# Fitting a nanobody to hydantoin racemase

How does a binder cover a patch of leucines and alanines while also satisfying the charged side chains and backbone groups around it? That is the problem posed by this largely helical site on hydantoin racemase from Oceanisphaera. Every structure and binding effect described here comes from computation, not measurement.

Target sequence: MLILEELTIKHLILINPNGNSDATAAMVEQAQNVLGPNVRVTGKTNTQAPTLLATPADMQLAEQGVLALGLQAAQALTDLEKTGAIIIAAFSDPGLLELRAQVSMPVLGIGESALLEAAALYDRFGIVTITPDADLLASFDDQTQALGLSDQYCGARVTEGDAQLLLASTELLDAALSAAIRESMMDGAQAIILGGGPLSAAAARLQSQFDVPLINPVAAAARAAFKD

Starting nanobody (VHH): DVQLQESGGGLVQAGGSLRLSCAASGSLLSADLVGWWRQAPGKEREFVARIVFGDIRRLADSVKGRFTISIDSAENTLALQMNRLKPEDTAVYYCFAYRYGSYWGQGTQVTVSS

Structure prediction before any mutation:
């Protein structure tokens, strides 16, 4: 029997910058599975923002909510004398720098974490997403350039088909993701980031079909949260 | 928190060499990424060189063959050896580390005269 008195419970606060509470719960479950029982994951949903962040005004609401929820979470951890970290759970990392500047515990973005994990472990990586939005695709280029990772980045591949129809059917989603993953492998990717919160569970379902790792951004941030 | 302090900048003639050093308050070998970026006047900050997980080195195409990046674990310093310097290398050079977040130094000026 292990001596449990040496185990320390750590706390991870996962902040969803949009208003989709079901997505928050799903991401919390994924982070919890990665971290196991010695870390408690709690989700916070920014209910002041829409469930889809489509406009600059939506992004301002996302950033404001991340800051407000993050300051509240940091205060709660301090009041309870708990060891903790905060994850910003949208790939574009809205509000990350502003929150990081104002709190003392680690603040991680899932976008930054996925990119750094891929770059640390593999020579080349790609991103697969279901959203053909030009601003999202440009943000992938911007984030990789800002971290100095353009030399390892193979670019993004977008699934064929309507994103909402794909999200309504696991079978259709997995088939479309598998095709886009193969395209990214043909680009030279040795690891593939599934770039979007709705895709998180697909990494686990699809991994056995591919010799290259499929990186879930939420899981990457969770793995990074409590490194020495 | 990781605190980073650069040194070793200065004025040098084209073709010359400089060695930049970055002292860190936390272990550089335990950081996920450490490296050097630079910013020339009127331009955006750009990647120069990095080490990932203390092992994998990457350099920007513009400096490959001329620059070398290394960690001195005994001194806990990150170094950038810059050889065959060109006027285009003139910039403020920043030390960077990522570990639970991004940490930047204040920068050191490198000026390469023709």

Residues are numbered sequentially along each chain, not by an antibody scheme, and belong to the nanobody unless marked as the target's. Each variant is made from, and compared with, the best design so far, called the reference.

## Variant 1

Q: What do Y100L and G101S do together? In CDR3, Tyr100 lies against target Pro106 and Ala225 through Lys227, making hydrogen bonds to the backbone there. Gly101 grazes target Arg100 and Val107.

A: The pair ranks lower than the start, with no reliable placement on the target. Either mutation could be responsible.

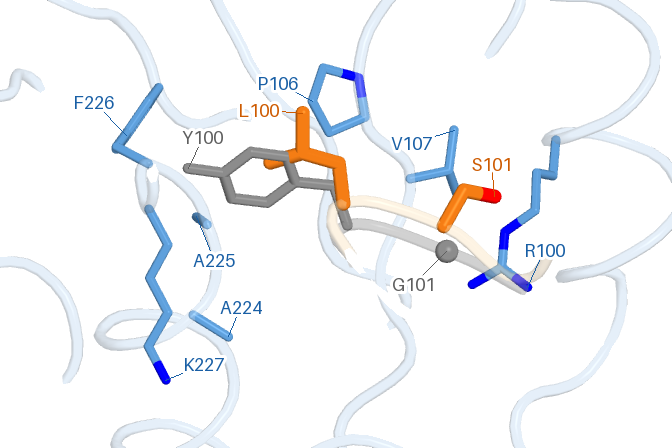
Y100L and G101S are overlaid on the earlier pose near target Pro106 and Lys227, with old side chains gray, new ones orange and target residues blue. In every panel, a dashed line is a polar contact in that particular model; only those that persist from model to model count as bonds in the text.

## Variant 2

Q: How do S30L and S102F fare? Ser30 in CDR1 brushes target Asp228, and Ser102 in CDR3 hydrogen-bonds to target Glu112.

A: This variant is predicted to bind worse, and its pose is uncertain. A phenyl ring cannot replace serine's hydroxyl, which may matter, though S30L could contribute.

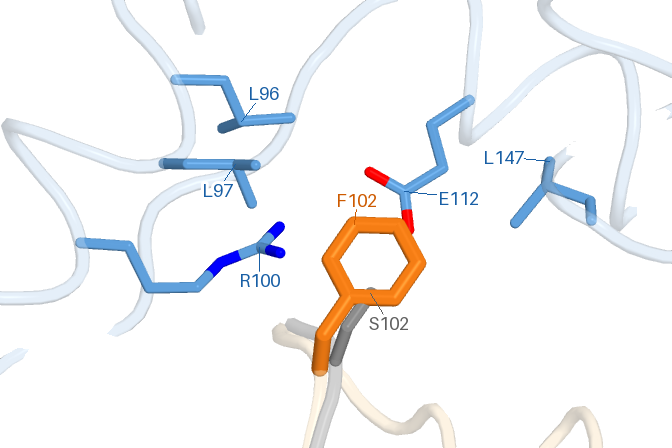
S102F is overlaid on the earlier pose near target Leu97, Glu112 and Leu147.

## Variant 3

Q: What about Y100L alone, which removes the ring lying against target Pro106 and Lys227?

A: It ranks about level with the start, which remains the reference. Leu100 rests against target Arg100, while Asp32 trades its salt bridge to target Lys227 for contact with target Leu116. The tyrosine seems replaceable, which points to G101S as the liability in variant 1.

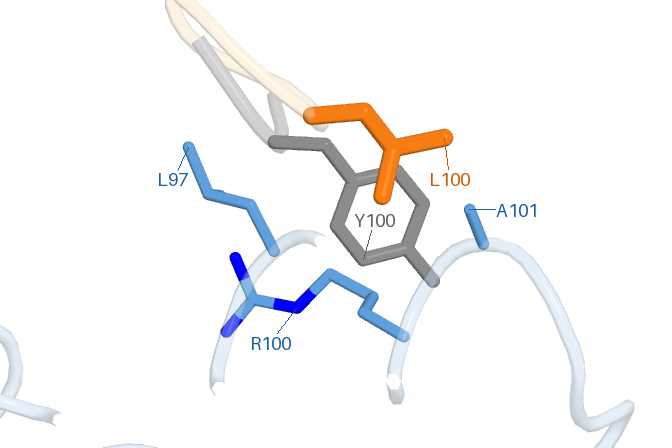
Y100L appears in the new pose, with the old binder overlaid, beside target Leu97, Arg100 and Ala101.

## Variant 4

Q: What happens with Y98N and Y100S? Tyr98 in CDR3 contacts target Glu112 and Leu116, while Tyr100 reaches target Phe226 and Lys227.

A: The variant scores below the reference and has no dependable pose. Exchanging two rings for small polar groups probably sacrifices packing surface.

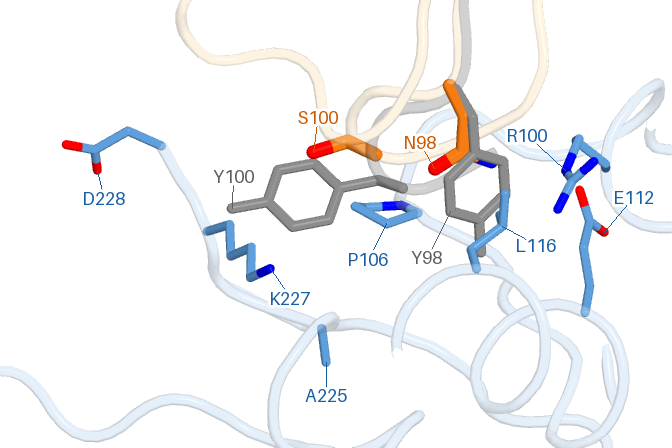
Y98N and Y100S are overlaid on the earlier pose near target Glu112, Leu116 and Lys227.

## Variant 5

Q: Phe96, at the base of CDR3, only skims target Leu147. What does F96Y do?

A: Predicted binding is worse, and the pose is unresolved. The only addition is a hydroxyl, which may be hard to accommodate near a nonpolar leucine.

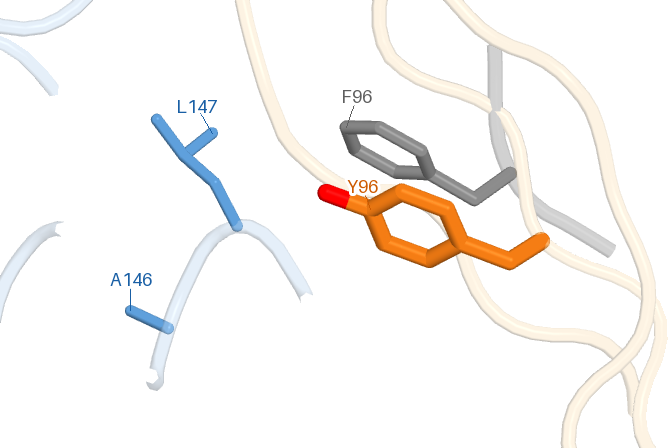
F96Y is shown beside target Ala146 and Leu147.

## Variant 6

Q: What follows from L33V with Y100R? Leu33 in CDR1 sits against target Leu116, and Tyr100 against target Pro106 and Ala225 through Lys227.

A: This pair ranks far higher and becomes the reference. The nanobody shifts: its Arg100 lies against the target's Arg100, and Val33 only brushes target Leu116, Leu147 and Leu149. Asp32 leaves target Lys227 for target Leu116, Phe47 meets target Asp151, and Arg50 adds packing against target Gln152.

Arginines can stack despite their like charges, and the shorter valine may allow a different seating. Neither mutation is tested alone, so the credit belongs to the pair.

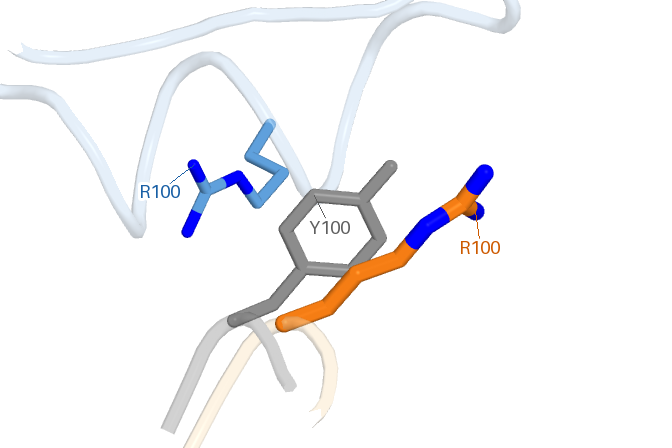
Y100R appears in the new pose, with the old binder overlaid, beside target Arg100.

## Variant 7

Q: Ser102 now hydrogen-bonds to the backbone of target Ala146. How does S102K compare?

A: It scores far below the reference, without a trustworthy pose. Lysine is probably too long to reproduce serine's close hydrogen bond, and bulk could also explain the result with phenylalanine here.

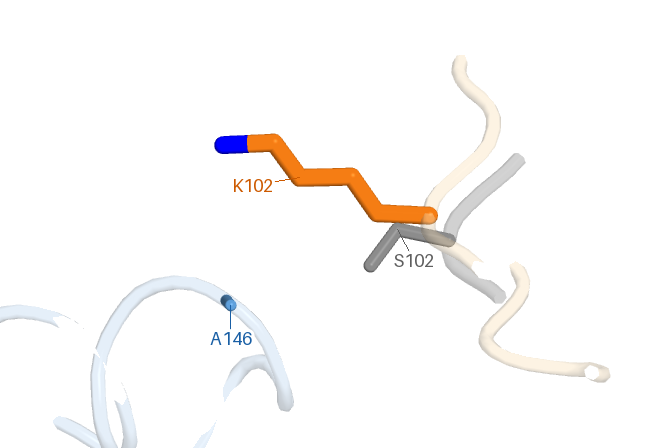
S102K is shown beside target Ala146.

## Variant 8

Q: What is the effect of R50G with F96V? Arg50 in CDR2 forms a salt bridge with target Asp151, touches target Leu149, and hydrogen-bonds to the target's Gln152 and Gly148 backbone. Phe96 now rests on target Leu147 and Gly148.

A: The variant is predicted to bind far worse and cannot be placed reliably. Shrinking both side chains may leave a gap over target Gly148, but their shares of the loss are unknown.

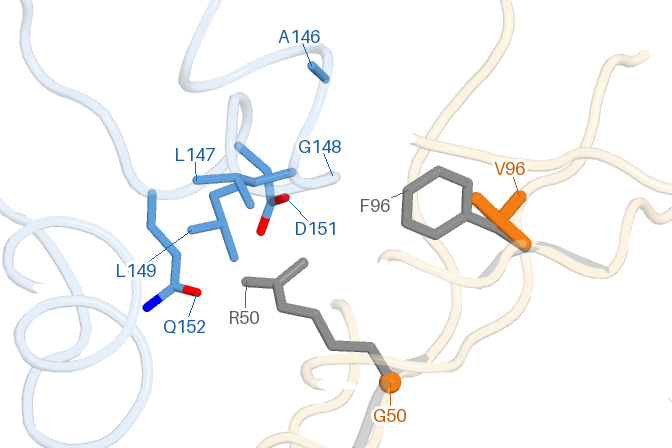
R50G and F96V are overlaid on the earlier pose near target Leu147, Gly148 and Asp151.

## Variant 9

Q: And V33I with R50S? Val33 lightly touches the target's leucine patch, while Arg50 engages target Gly148, Leu149, Asp151 and Gln152.

A: The combination ranks far lower, with no clear pose. Serine may be too small, or isoleucine may undo a fit that valine permits.

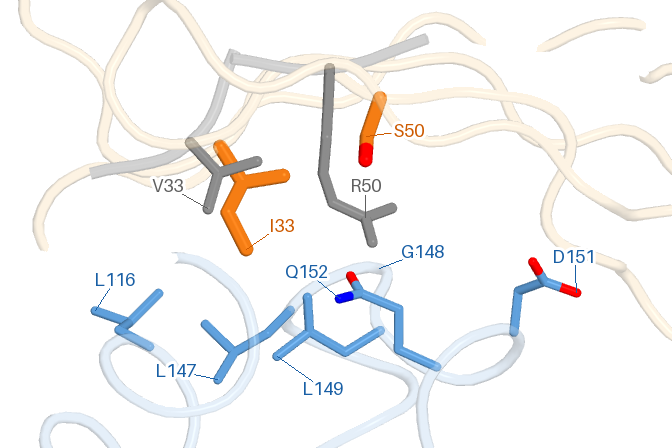
V33I and R50S are shown near target Leu116, Leu149 and Asp151.

## Variant 10

Q: What does R50Q do alone, replacing the arginine that pairs with target Asp151 and bonds to target Gly148 and Gln152?

A: It scores about the same as the reference, so Arg50 stays. Gln50 makes only glancing contact with target Gly148, Leu149 and Gln152. Arginine's bonds thus seem less valuable than they look, perhaps because they barely repay the cost of taking its charge out of water.

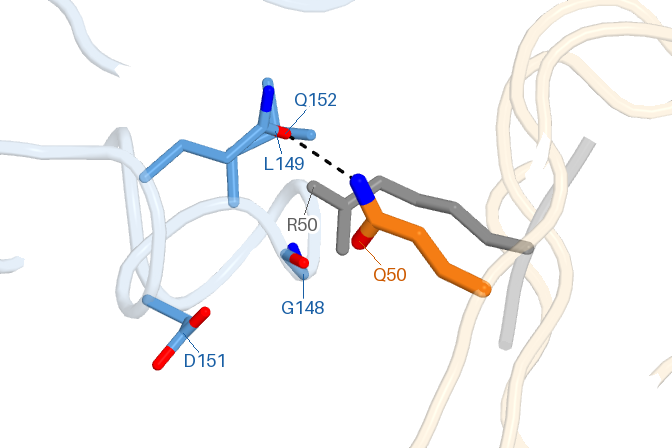
R50Q is shown with target Gly148, Leu149, Asp151 and Gln152.

## Variant 11

Q: Val52 in CDR2 leans on target Ala120. What comes of V52I?

A: It is predicted to bind far better and is carried forward as the reference. Ile52 keeps target Ala120 and also reaches target Ala119. The extra carbon probably fills space above these small side chains, burying more nonpolar surface.

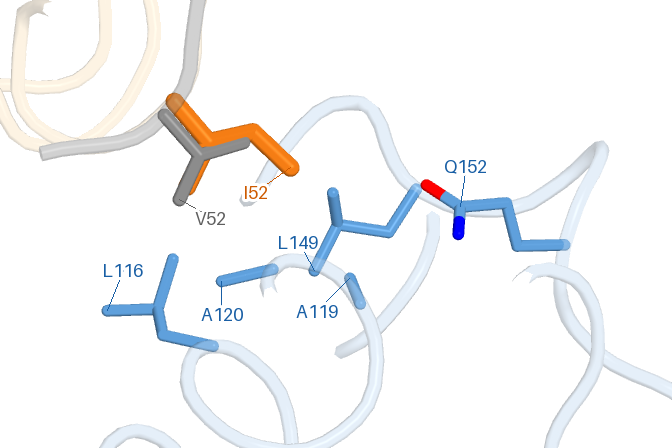
V52I is shown with target Ala119, Ala120 and their neighbors.

## Variant 12

Q: Where do I56L and G101K lead? Ile56 in CDR2 contacts target Ala120, and Gly101 now grazes target Leu97.

A: The pair scores far below the reference. Both new residues keep the same partners. Nanobody Arg100 gains a backbone hydrogen bond with target Arg100, and Arg50 loses its packing against target Gln152. These small changes do not explain so large a drop.

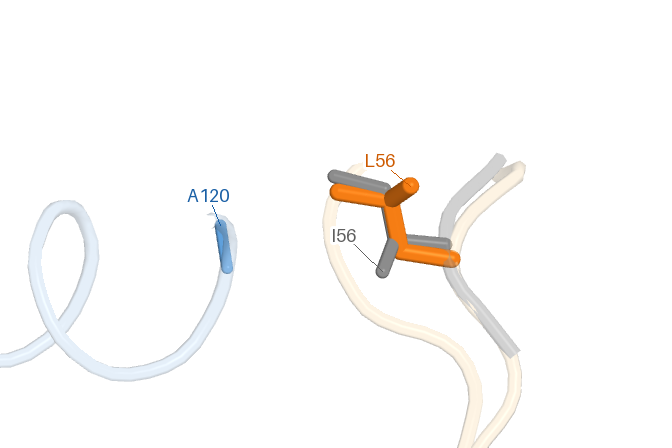
I56L is shown beside target Ala120.

## Variant 13

Q: How does I56D fare, changing only the isoleucine that touches target Ala120?

A: It ranks lower. Asp56 still meets target Ala120, while Arg58 adds packing against target Asp123 and Arg50 loses it against target Gln152. A carboxylate is probably a poor partner for alanine's methyl group.

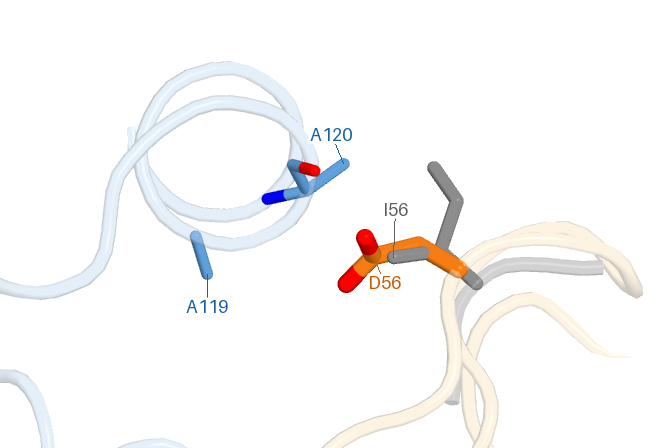
I56D is shown beside target Ala119 and Ala120.

## Variant 14

Q: What about R50H with Y98A? Arg50 spans target Gly148 to Gln152, and Tyr98 now hydrogen-bonds to target Glu112 while resting on target Leu147.

A: Predicted binding is far worse, and no convincing pose emerges. Since position 50 tolerates glutamine, losing the tyrosine is a plausible cause, although histidine may also fit badly.

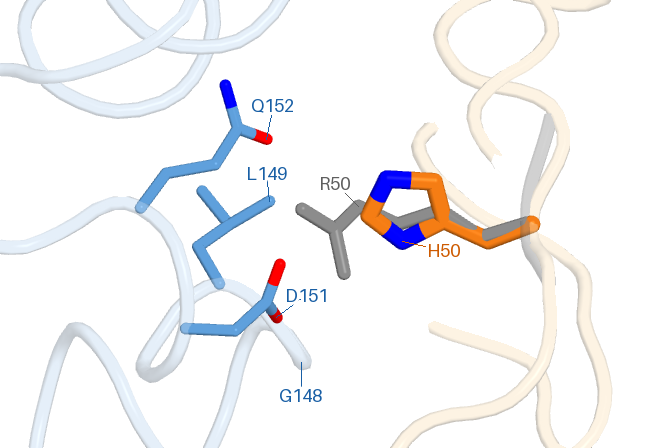
R50H is overlaid on the earlier pose near target Gly148, Asp151 and Gln152.

## Variant 15

Q: What results from F53D with R58G, both in CDR2? Phe53 covers target Leu116 and Ala120. Arg58 forms a salt bridge with target Asp123, bonds to the target's Ala119 backbone and touches target Gln152.

A: The variant ranks far lower. Asp53 scarcely reaches target Ala120, and Gly58 makes no lasting contact. The lost nonpolar cover, the lost polar bonds or both could account for it.

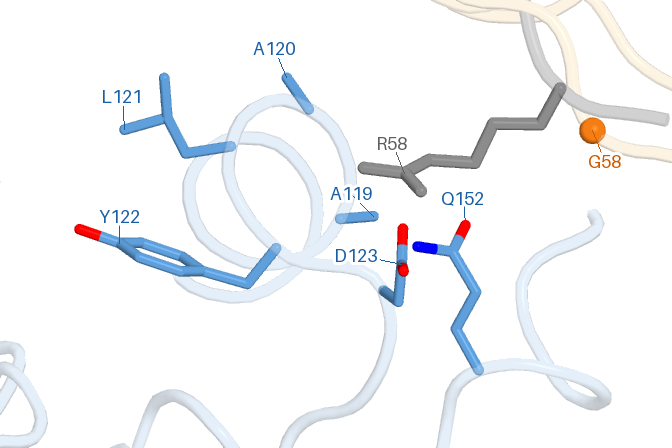
R58G is shown near target Ala119, Asp123 and Gln152.

## What this target wants

The best design is variant 11, which carries L33V, V52I and Y100R. It is predicted to bind far better than the start, with a confidently modelled interface.

Final sequence: DVQLQESGGGLVQAGGSLRLSCAASGSLLSADVVGWWRQAPGKEREFVARIIFGDIRRLADSVKGRFTISIDSAENTLALQMNRLKPEDTAVYYCFAYRRGSYWGQGTQVTVSS

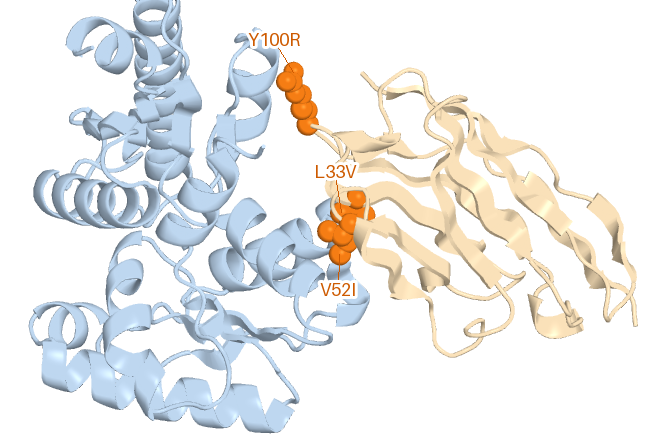
The final complex has the target in pale blue, the nanobody in pale orange, and the L33V, V52I and Y100R side chains as orange spheres.

The predictions favor closely fitted nonpolar side chains over target Leu116, Ala119 and Ala120, supplied by Ile52, Phe53 and Ile56. Isoleucine at 52 is the one gain traced to a single mutation. Aromatic Trp37, Phe96 and Tyr98 cover target Leu147 and Gly148.

Around these patches, the favored design pairs Arg58 with target Asp123, Tyr98 with target Glu112, and a small Ser102 with the target's Ala146 backbone. Val33 and nanobody Arg100 are favored together, while position 50 accepts either arginine or glutamine.

The predictions disfavor a hydroxyl on the ring at 96, aspartate at 56 and lysine at 102. With less certainty, because those mutations come in pairs, they also argue against replacing Gly101 or cutting back the large side chains at 53, 58, 96 and 98.